The target is a probable lipoprotein from Flavobacteriaceae.

Target sequence: MNRTIKYTSLFIFLLTLLCSCGEKLTLEQQIVKDISSIKRIKDCNNVPKEAKISNVTFGNLNPTPGTNMYVIAVEYDYTVLEKTTHVKNSYVYFKHGESYDFSKVVGGCDK

Starting nanobody, numbered sequentially along the chain: QVQLQESGGGLVQAGGSLRLSCAASGNIYIILSMGWYRQAPGKERELVAGIFLTGMIKYADSVKGRFTISRDNAKNTVYLQMNSLKPEDTAVYYCAVLAIPDGGSFQPYNYWGQGTQVTVSS

Computed backbone of the complex, before any changes:
């Protein structure tokens, strides 16, 4: 099952505000929150704290059957001083109850 | 293209042992998990044992203490050592691998083996 969803900068900002209010998040919403908060995710792209995240898209969700592990491809742009860089990674999350916890990113530098 | 090669099934008497092997090959960027599922006639496919990139291992309750999953990372091969086999372990056993193939998309896919029959006689 293949699916791509694009998130604009405004929608990403609004999701960040909703996350601050403690609402339950879908996996995609959790990922947007995590990549937008450099303190919560360490990935090999070394995205600067001041970067503007935009154009977040998601690939197919492929859970490991019978487990709580979820892996999904994520693409996004980040912009610093009008320079935009495109990023592609896969993210590993574990579902605990109704929440999703970041575990690991797999990308170029993690191989 | 990721291919799985399974081996090790067969007929064994109750109390006996078998060892299943599954080697993943092809254009693989990374393997995220490897595991074994089984399906008995008239039943749904169920997870038997899985080993994840994080090092976590999960077993079905019905096989804990009797089955051991292990992985040889150099060979991209997962093994299932099945001891103290019971007639209710009779099933087709499937290797399953969650992997990202080469190609730069970072899309994960589930790959399945052809299945190997395990038959445990009383």
């Amino acid at each position: 099952m293949n699916r791509t969803i694009k998130y604009t900068s405004l929608f990403i900002f609004l999701l960040t505000l909703l996350c601050s209010c403690g609402e339950k998040l879908t996996l995609e919403q959790q990922i947007v929150k995590d990549i937008s908060s450099i303190k919560r995710i360490k990935d090999c792209n070394n995205v600067p704290k001041e970067a503007k995240i935009s154009n977040v898209t998601f690939g197919n969700l492929n859970p490991t059957p019978g487990t709580n592990m979820y892996v999904i491809a994520v693409e996004y742009d980040y912009t610093v001083l009008e320079k935009t860089t495109h990023v592609k990674n896969s993210y590993v999350y574990f579902k605990h109850g109704e929440s999703y916890d970041f575990s690991k990113v797999v990308g170029g530098c993690d191989k | 293209q990721v291919q799985l090669q399974e081996s090790g099934g067969g007929l064994v008497q109750a109390g006996g042992s078998l060892r299943l092997s599954c080697a993943a090959s092809g254009n693989i960027y990374i393997i995220l998990s490897m595991g074994w599922y089984r399906q008995a006639p008239g039943k749904e496919r169920e997870l038997v044992a899985g080993i994840f990139l994080t090092g976590m291992i999960k077993y079905a309750d019905s096989v804990k203490g009797r089955f051991t999953i292990s992985r040889d990372n150099a060979k991209n091969t997962v093994y299932l050592q099945m001891n103290s086999l019971k007639p209710e372990d009779t099933a087709v056993y499937y290797c399953a691998v969650l992997a990202i193939p080469d190609g730069g998309s970072f899309q994960p896919y589930n790959y399945w083996g052809q299945g190997t029959q395990v038959t445990v006689s009383s």

All structures and effects on binding here are computed estimates, and none has been tested in the lab.

The first candidate, S105->D + F106->Y + P108->K in CDR3, badly underperforms the starting design in silico. Originally, binder F106 lies against target K88 and G107, P108 touches target N62 and V71, and S105 has no stable partner. The variant cannot be placed reliably on the target, so there are no new contacts to show which swap is responsible. The starting design remains the parent, the best design so far.

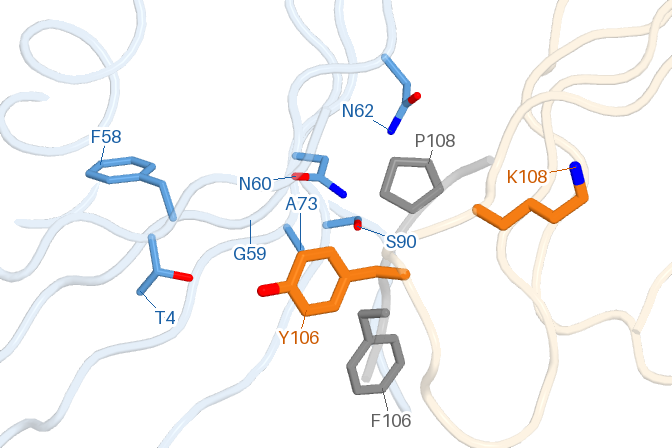
F106->Y and P108->K overlaid on the parent's pose near target N60, N62, A73 and S90, with old side chains gray, new ones orange and target residues blue. Dashes in these pictures mark polar contacts in a single prediction; the discussion ignores those that don't recur across predictions.

Q107->H in CDR3 leaves predicted binding about level. The glutamine hydrogen-bonds to the backbone of target N60, whereas the histidine rests against target A73. That looks like an even trade, suggesting the hydrogen bond is dispensable. The swap is not kept.

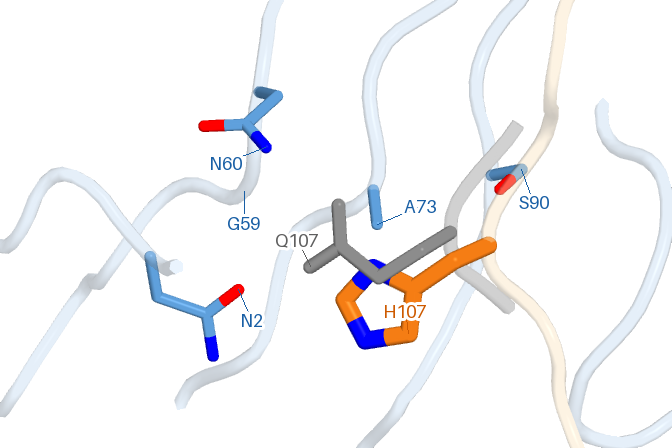
Q107->H with target G59, N60, A73 and S90.

L32->V + T54->S + F106->E, one swap in each CDR, gives a poorer predicted binder. Binder residue 32 shifts from target V71 to M69, S54 loses the threonine's contact with target F94, and E106 keeps none of the phenylalanine's interactions. Glutamate forms no lasting salt bridge despite target K88 being nearby, so lost nonpolar packing is a plausible cost of this set.

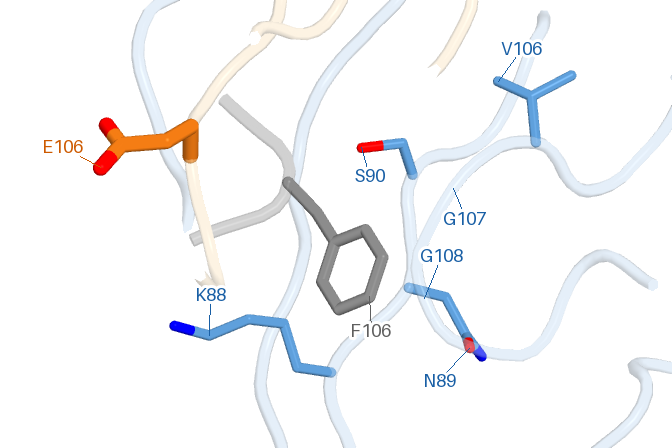
F106->E beside target K88, S90 and G107.

N110->W in CDR3 outperforms the parent in silico. The hydrogen bond to the backbone of target P63 survives, and the tryptophan also lies across target T64 and P65. A broad aromatic ring is a good partner for proline, which probably explains the gain. Other contacts shift too, with binder L53 reaching target M69 and V92 while L32 leaves target V71. This candidate becomes the parent.

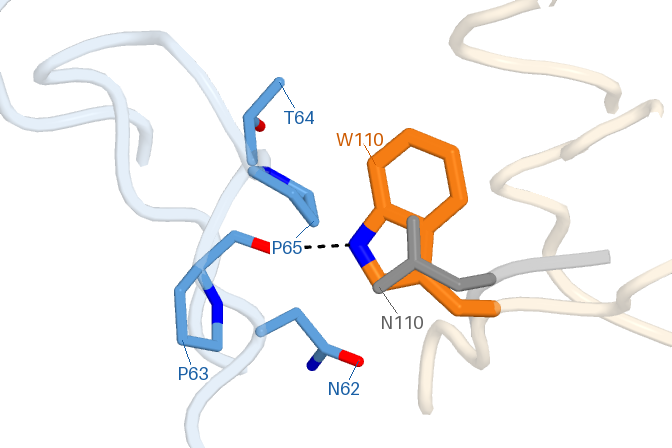
N110->W at the target loop from N62 to P65.

The calculation strongly disfavors L98->Y + Q107->N + P108->Q, all in CDR3. In the parent, L98 sits against target N62 and V71, Q107 meets target G59 and N60, and the P108 backbone hydrogen-bonds to target N62. No dependable binding mode emerges for the variant. Crowding at 98 or the loss of proline's rigidity could be responsible, but the effects cannot be separated.

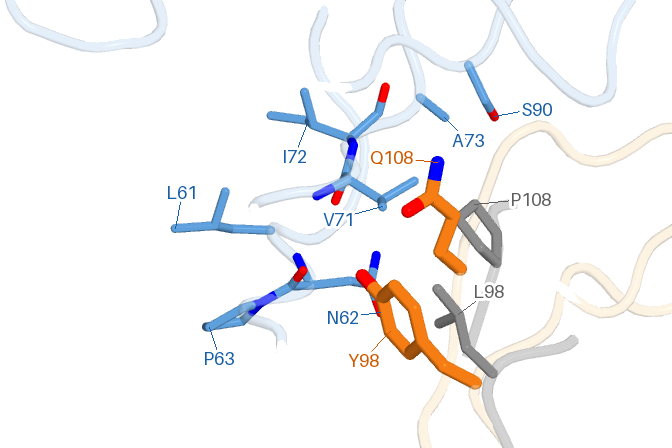
P108->Q and L98->Y overlaid on the parent's pose near target N62, V71 and A73.

Y109->T, alone in CDR3, makes a far poorer predicted binder. The tyrosine only grazes target N60 and N62, yet with threonine there the nanobody has no convincing placement. Direct contacts do not explain so large an effect. One possibility is that the ring supports the shape of CDR3 itself.

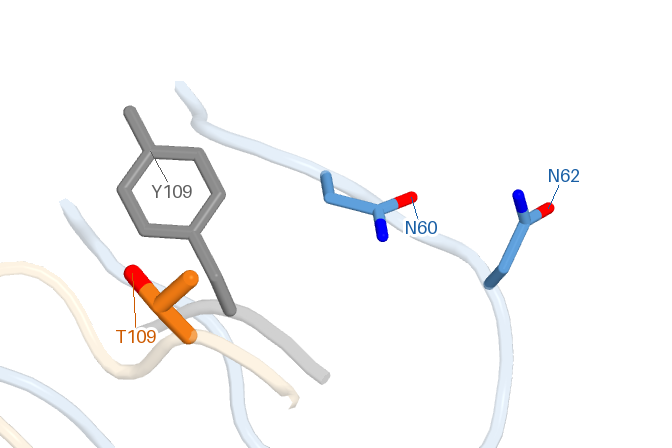
Y109->T near target N60 and N62.

Q107->Y + Y109->A + W110->T underperforms by a wide margin in silico. These CDR3 swaps replace the glutamine at target G59 and N60, the tryptophan covering target T64 and P65, and the tyrosine between them. The modeled complex is too uncertain to read. Given the previous candidate, losing Y109 might be enough by itself.

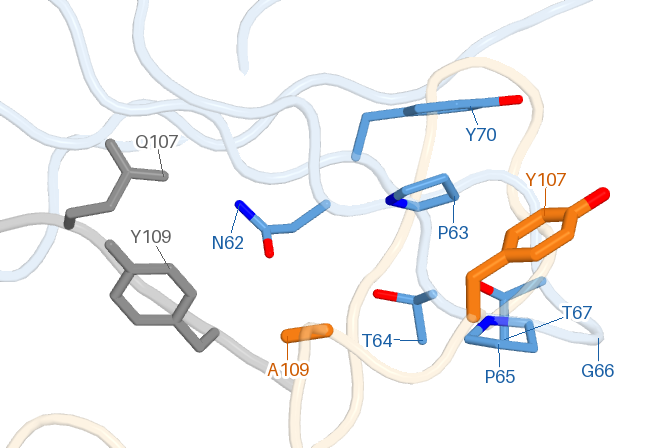
Q107->Y and Y109->A overlaid on the parent's pose, with target N62 through T67 and Y70.

Y29->R in CDR1, combined with L98->I + G104->D in CDR3, is disfavored by the calculation. Binder Y29 leans on target K111, whereas arginine finds no stable partner, perhaps because it brings like charges together. I98 gives up the leucine's packing with target N62 and V71 and merely brushes T64. A new backbone hydrogen bond from D104 to target K88 apparently does not compensate.

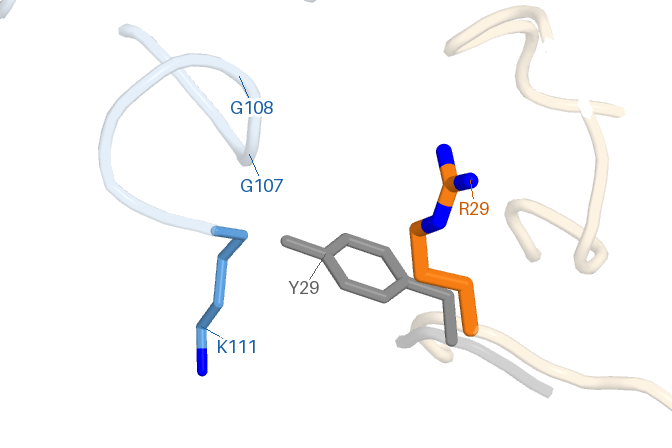
Y29->R with target G107, G108 and K111.

With Y29->W + Q107->E + P108->L, the nanobody is a much poorer predicted binder. The parent uses these positions to contact target K111, the G59 and N60 stretch, and N62, respectively. The variant settles into no trustworthy pose, leaving the cause open, although replacing P108 again coincides with a large drop.

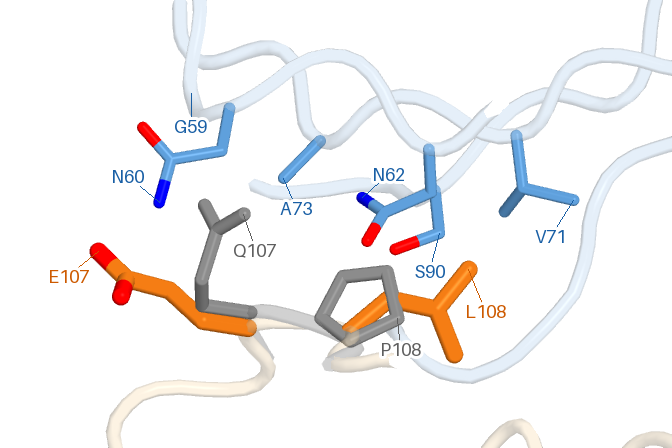
P108->L and Q107->E overlaid on the parent's pose near target G59, N60, N62 and V71.

L32->F + F106->Y is favored by the calculation. In CDR1, L32 touches target V106, while the larger phenylalanine spans V71, S90 and V92 on the target's strands, a largely nonpolar surface suited to a ring. In CDR3, Y106 keeps contact with target K88 and G108, adds N89 and G107, and trades a backbone hydrogen bond to S90 for bonds to the backbone of V106 and G108. Either swap could supply the gain, and both go into the new parent.

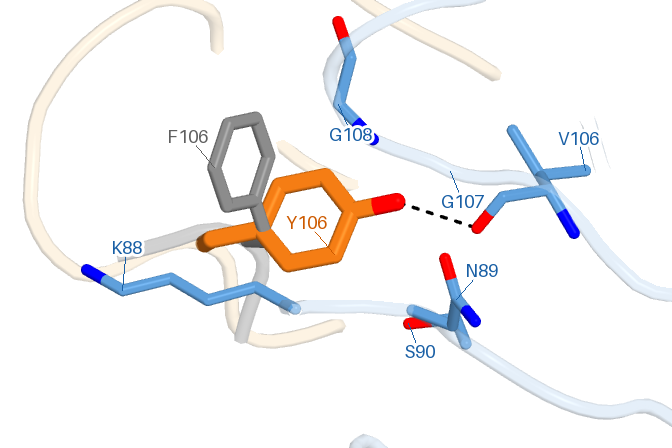
F106->Y among target K88 to S90 and V106 to G108.

Y29->I + S33->N + Y106->T falls far below that parent in silico. I29 loses the tyrosine's packing with target V106 and K111 and its hydrogen bonds to the target backbone. The short T106 reaches only target K88, and the salt bridge from binder D102 to target K111 also goes. N33 in CDR1 gains a hydrogen bond to target T64, which seems small compensation for removing both tyrosines.

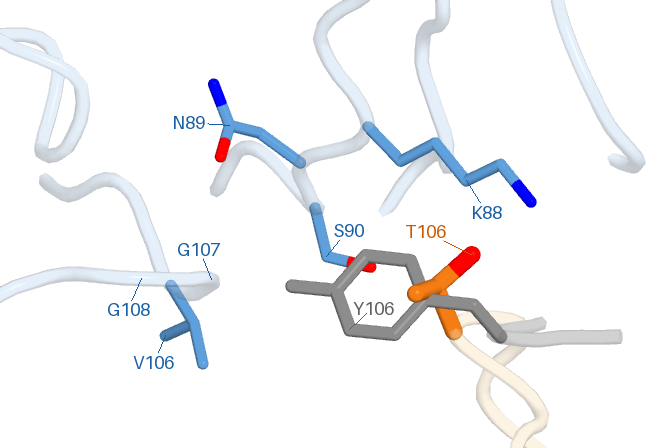
Y106->T with target K88, N89, G107 and G108.

P108->A + Y109->D in CDR3 is heavily disfavored by the calculation. The proline has a backbone hydrogen bond to target N62 and rests on V71, while alanine only skims both. Binder residue 109 hardly meets the target before or after. These modest local changes suggest that loop shape may matter too, although neither swap can be singled out.

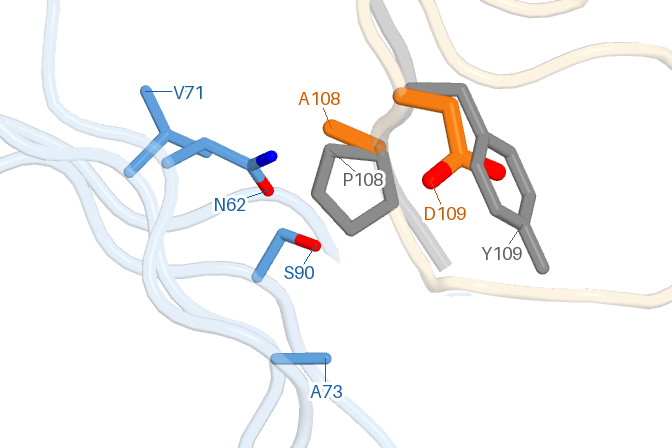
P108->A and Y109->D near target N62, V71 and A73.

S105->G in CDR3 underperforms in silico. Neither residue holds a contact with the target, so the effect is probably indirect. Next door, binder Y106 loses target N89 and its hydrogen bond to the V106 backbone, while regaining a backbone bond to target S90. Glycine's flexibility may loosen the turn that positions this tyrosine.

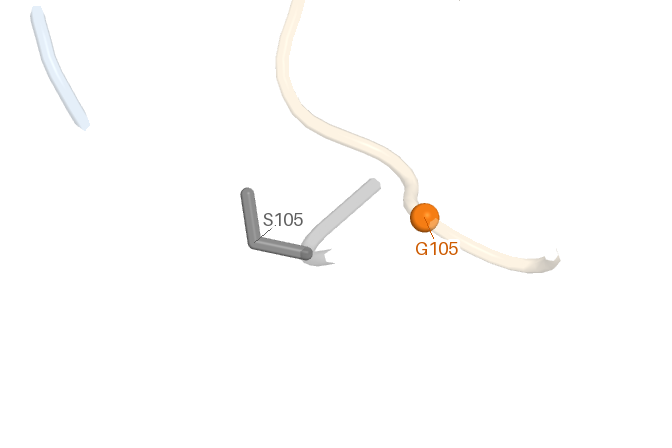
S105->G, with no target residue close enough to draw.

The calculation is essentially indifferent to L53->I + K58->L + D102->N. In CDR2, residue 53 still touches target K104 and residue 58 still touches target T67, so the lysine's charge seems unnecessary for that contact. In CDR3, N102 drops the salt bridge to target K111, which is either of little value or offset by other changes. The parent stays as it is.

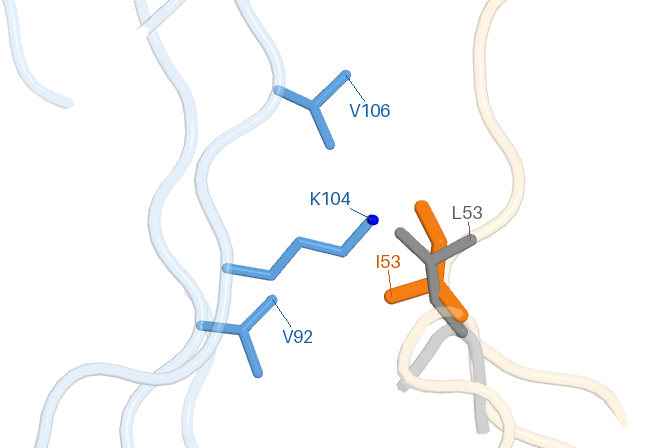
L53->I beside target V92, K104 and V106.

I30->Y + F52->L performs on a par with the parent in silico. In CDR1, Y30 keeps the contact with target V106 and extends to K104. In CDR2, the smaller L52 holds on to target T67 and M69 but no longer reaches T64. A gain and a loss may be canceling, and the parent is unchanged.

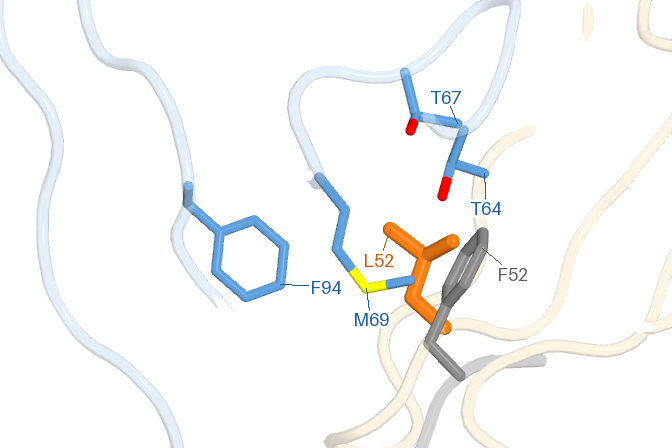
F52->L with target T64, T67, M69 and F94.

I30->Y + F52->L + G55->D yields a better predicted binder, and all three swaps are carried forward. Y30 and L52 make the same contacts as in the previous candidate, so the comparison points to G55->D in CDR2, at least in this combination. Neither G55 nor D55 has a stable target partner, so direct contact does not explain it. Aspartate might restrain the loop or contribute longer-range electrostatics.

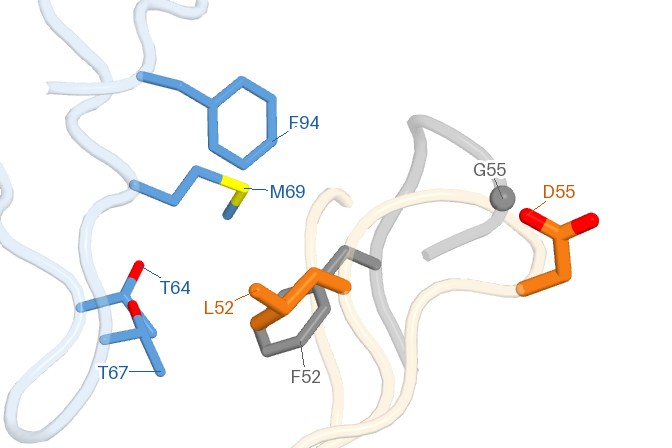
F52->L and G55->D, shown with target T64, T67, M69 and F94.

F32->Y + P108->H + W110->V is sharply disfavored by the calculation. Y32 keeps target V71 but loses V92 and V106, possibly because its hydroxyl suits that nonpolar patch poorly. V110 loses the hydrogen bond to target P63 and scarcely reaches P65. H108 leaves target N62, lies along V71 to A73 and hydrogen-bonds to the V71 backbone, but these contacts do not rescue the combination.

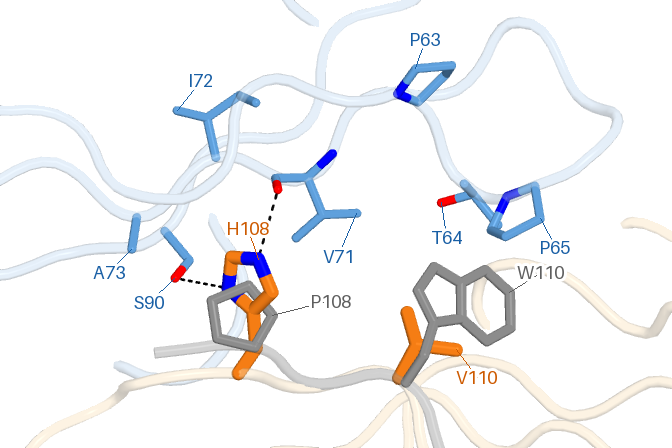
P108->H and W110->V with target P63 to P65 and V71 to A73.

The best design overall carries I30->Y + L32->F + F52->L + G55->D + F106->Y + N110->W. It is a far better predicted binder than the starting nanobody, and its interface is modeled with confidence.

Its sequence: QVQLQESGGGLVQAGGSLRLSCAASGNIYYIFSMGWYRQAPGKERELVAGILLTDMIKYADSVKGRFTISRDNAKNTVYLQMNSLKPEDTAVYYCAVLAIPDGGSYQPYWYWGQGTQVTVSS

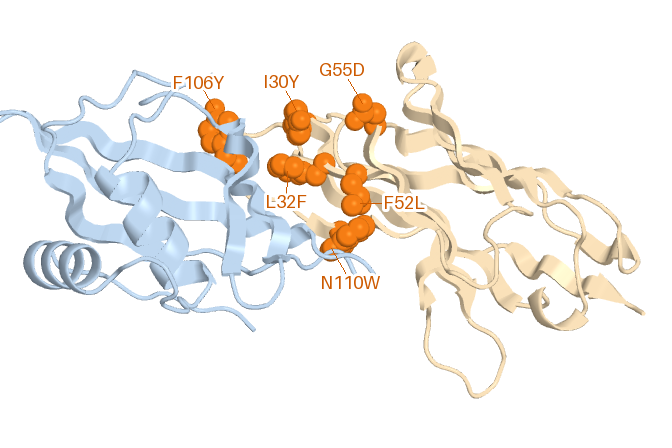
The whole final complex, with the target pale blue, the binder pale orange and side chains that differ from the start as orange spheres.

For this target, the predictions favor aromatic and nonpolar side chains spread across the strands, with hydrogen bonds to the backbone of the flanking loops. The clearest case is tryptophan at binder position 110, which covers the target's P63 to P65 loop alongside framework Y37. Phenylalanine at 32, over target V71, V92 and V106, is favored jointly with tyrosine at 106, against target K88, G107 and G108. Binder Y29, Y30 and I100 gather around target V106, while L52, L53 and M56 cover the area around target M69 and F94, and L98 and P108 meet target N62 and V71.

The predictions also favor some binder residues with little or no target contact: tyrosine at 109, serine over glycine at 105, and aspartate at 55 in the company of Y30 and L52. There appears to be some latitude at 30, 52, 53, 58, 102 and 107. Avoid trading the rings at 29, 106, 109 and 110 for small or charged side chains, bearing in mind that only the loss at 109 is tested alone. Keep P108 too: it is only ever replaced alongside other swaps, but every candidate without it is a far poorer predicted binder.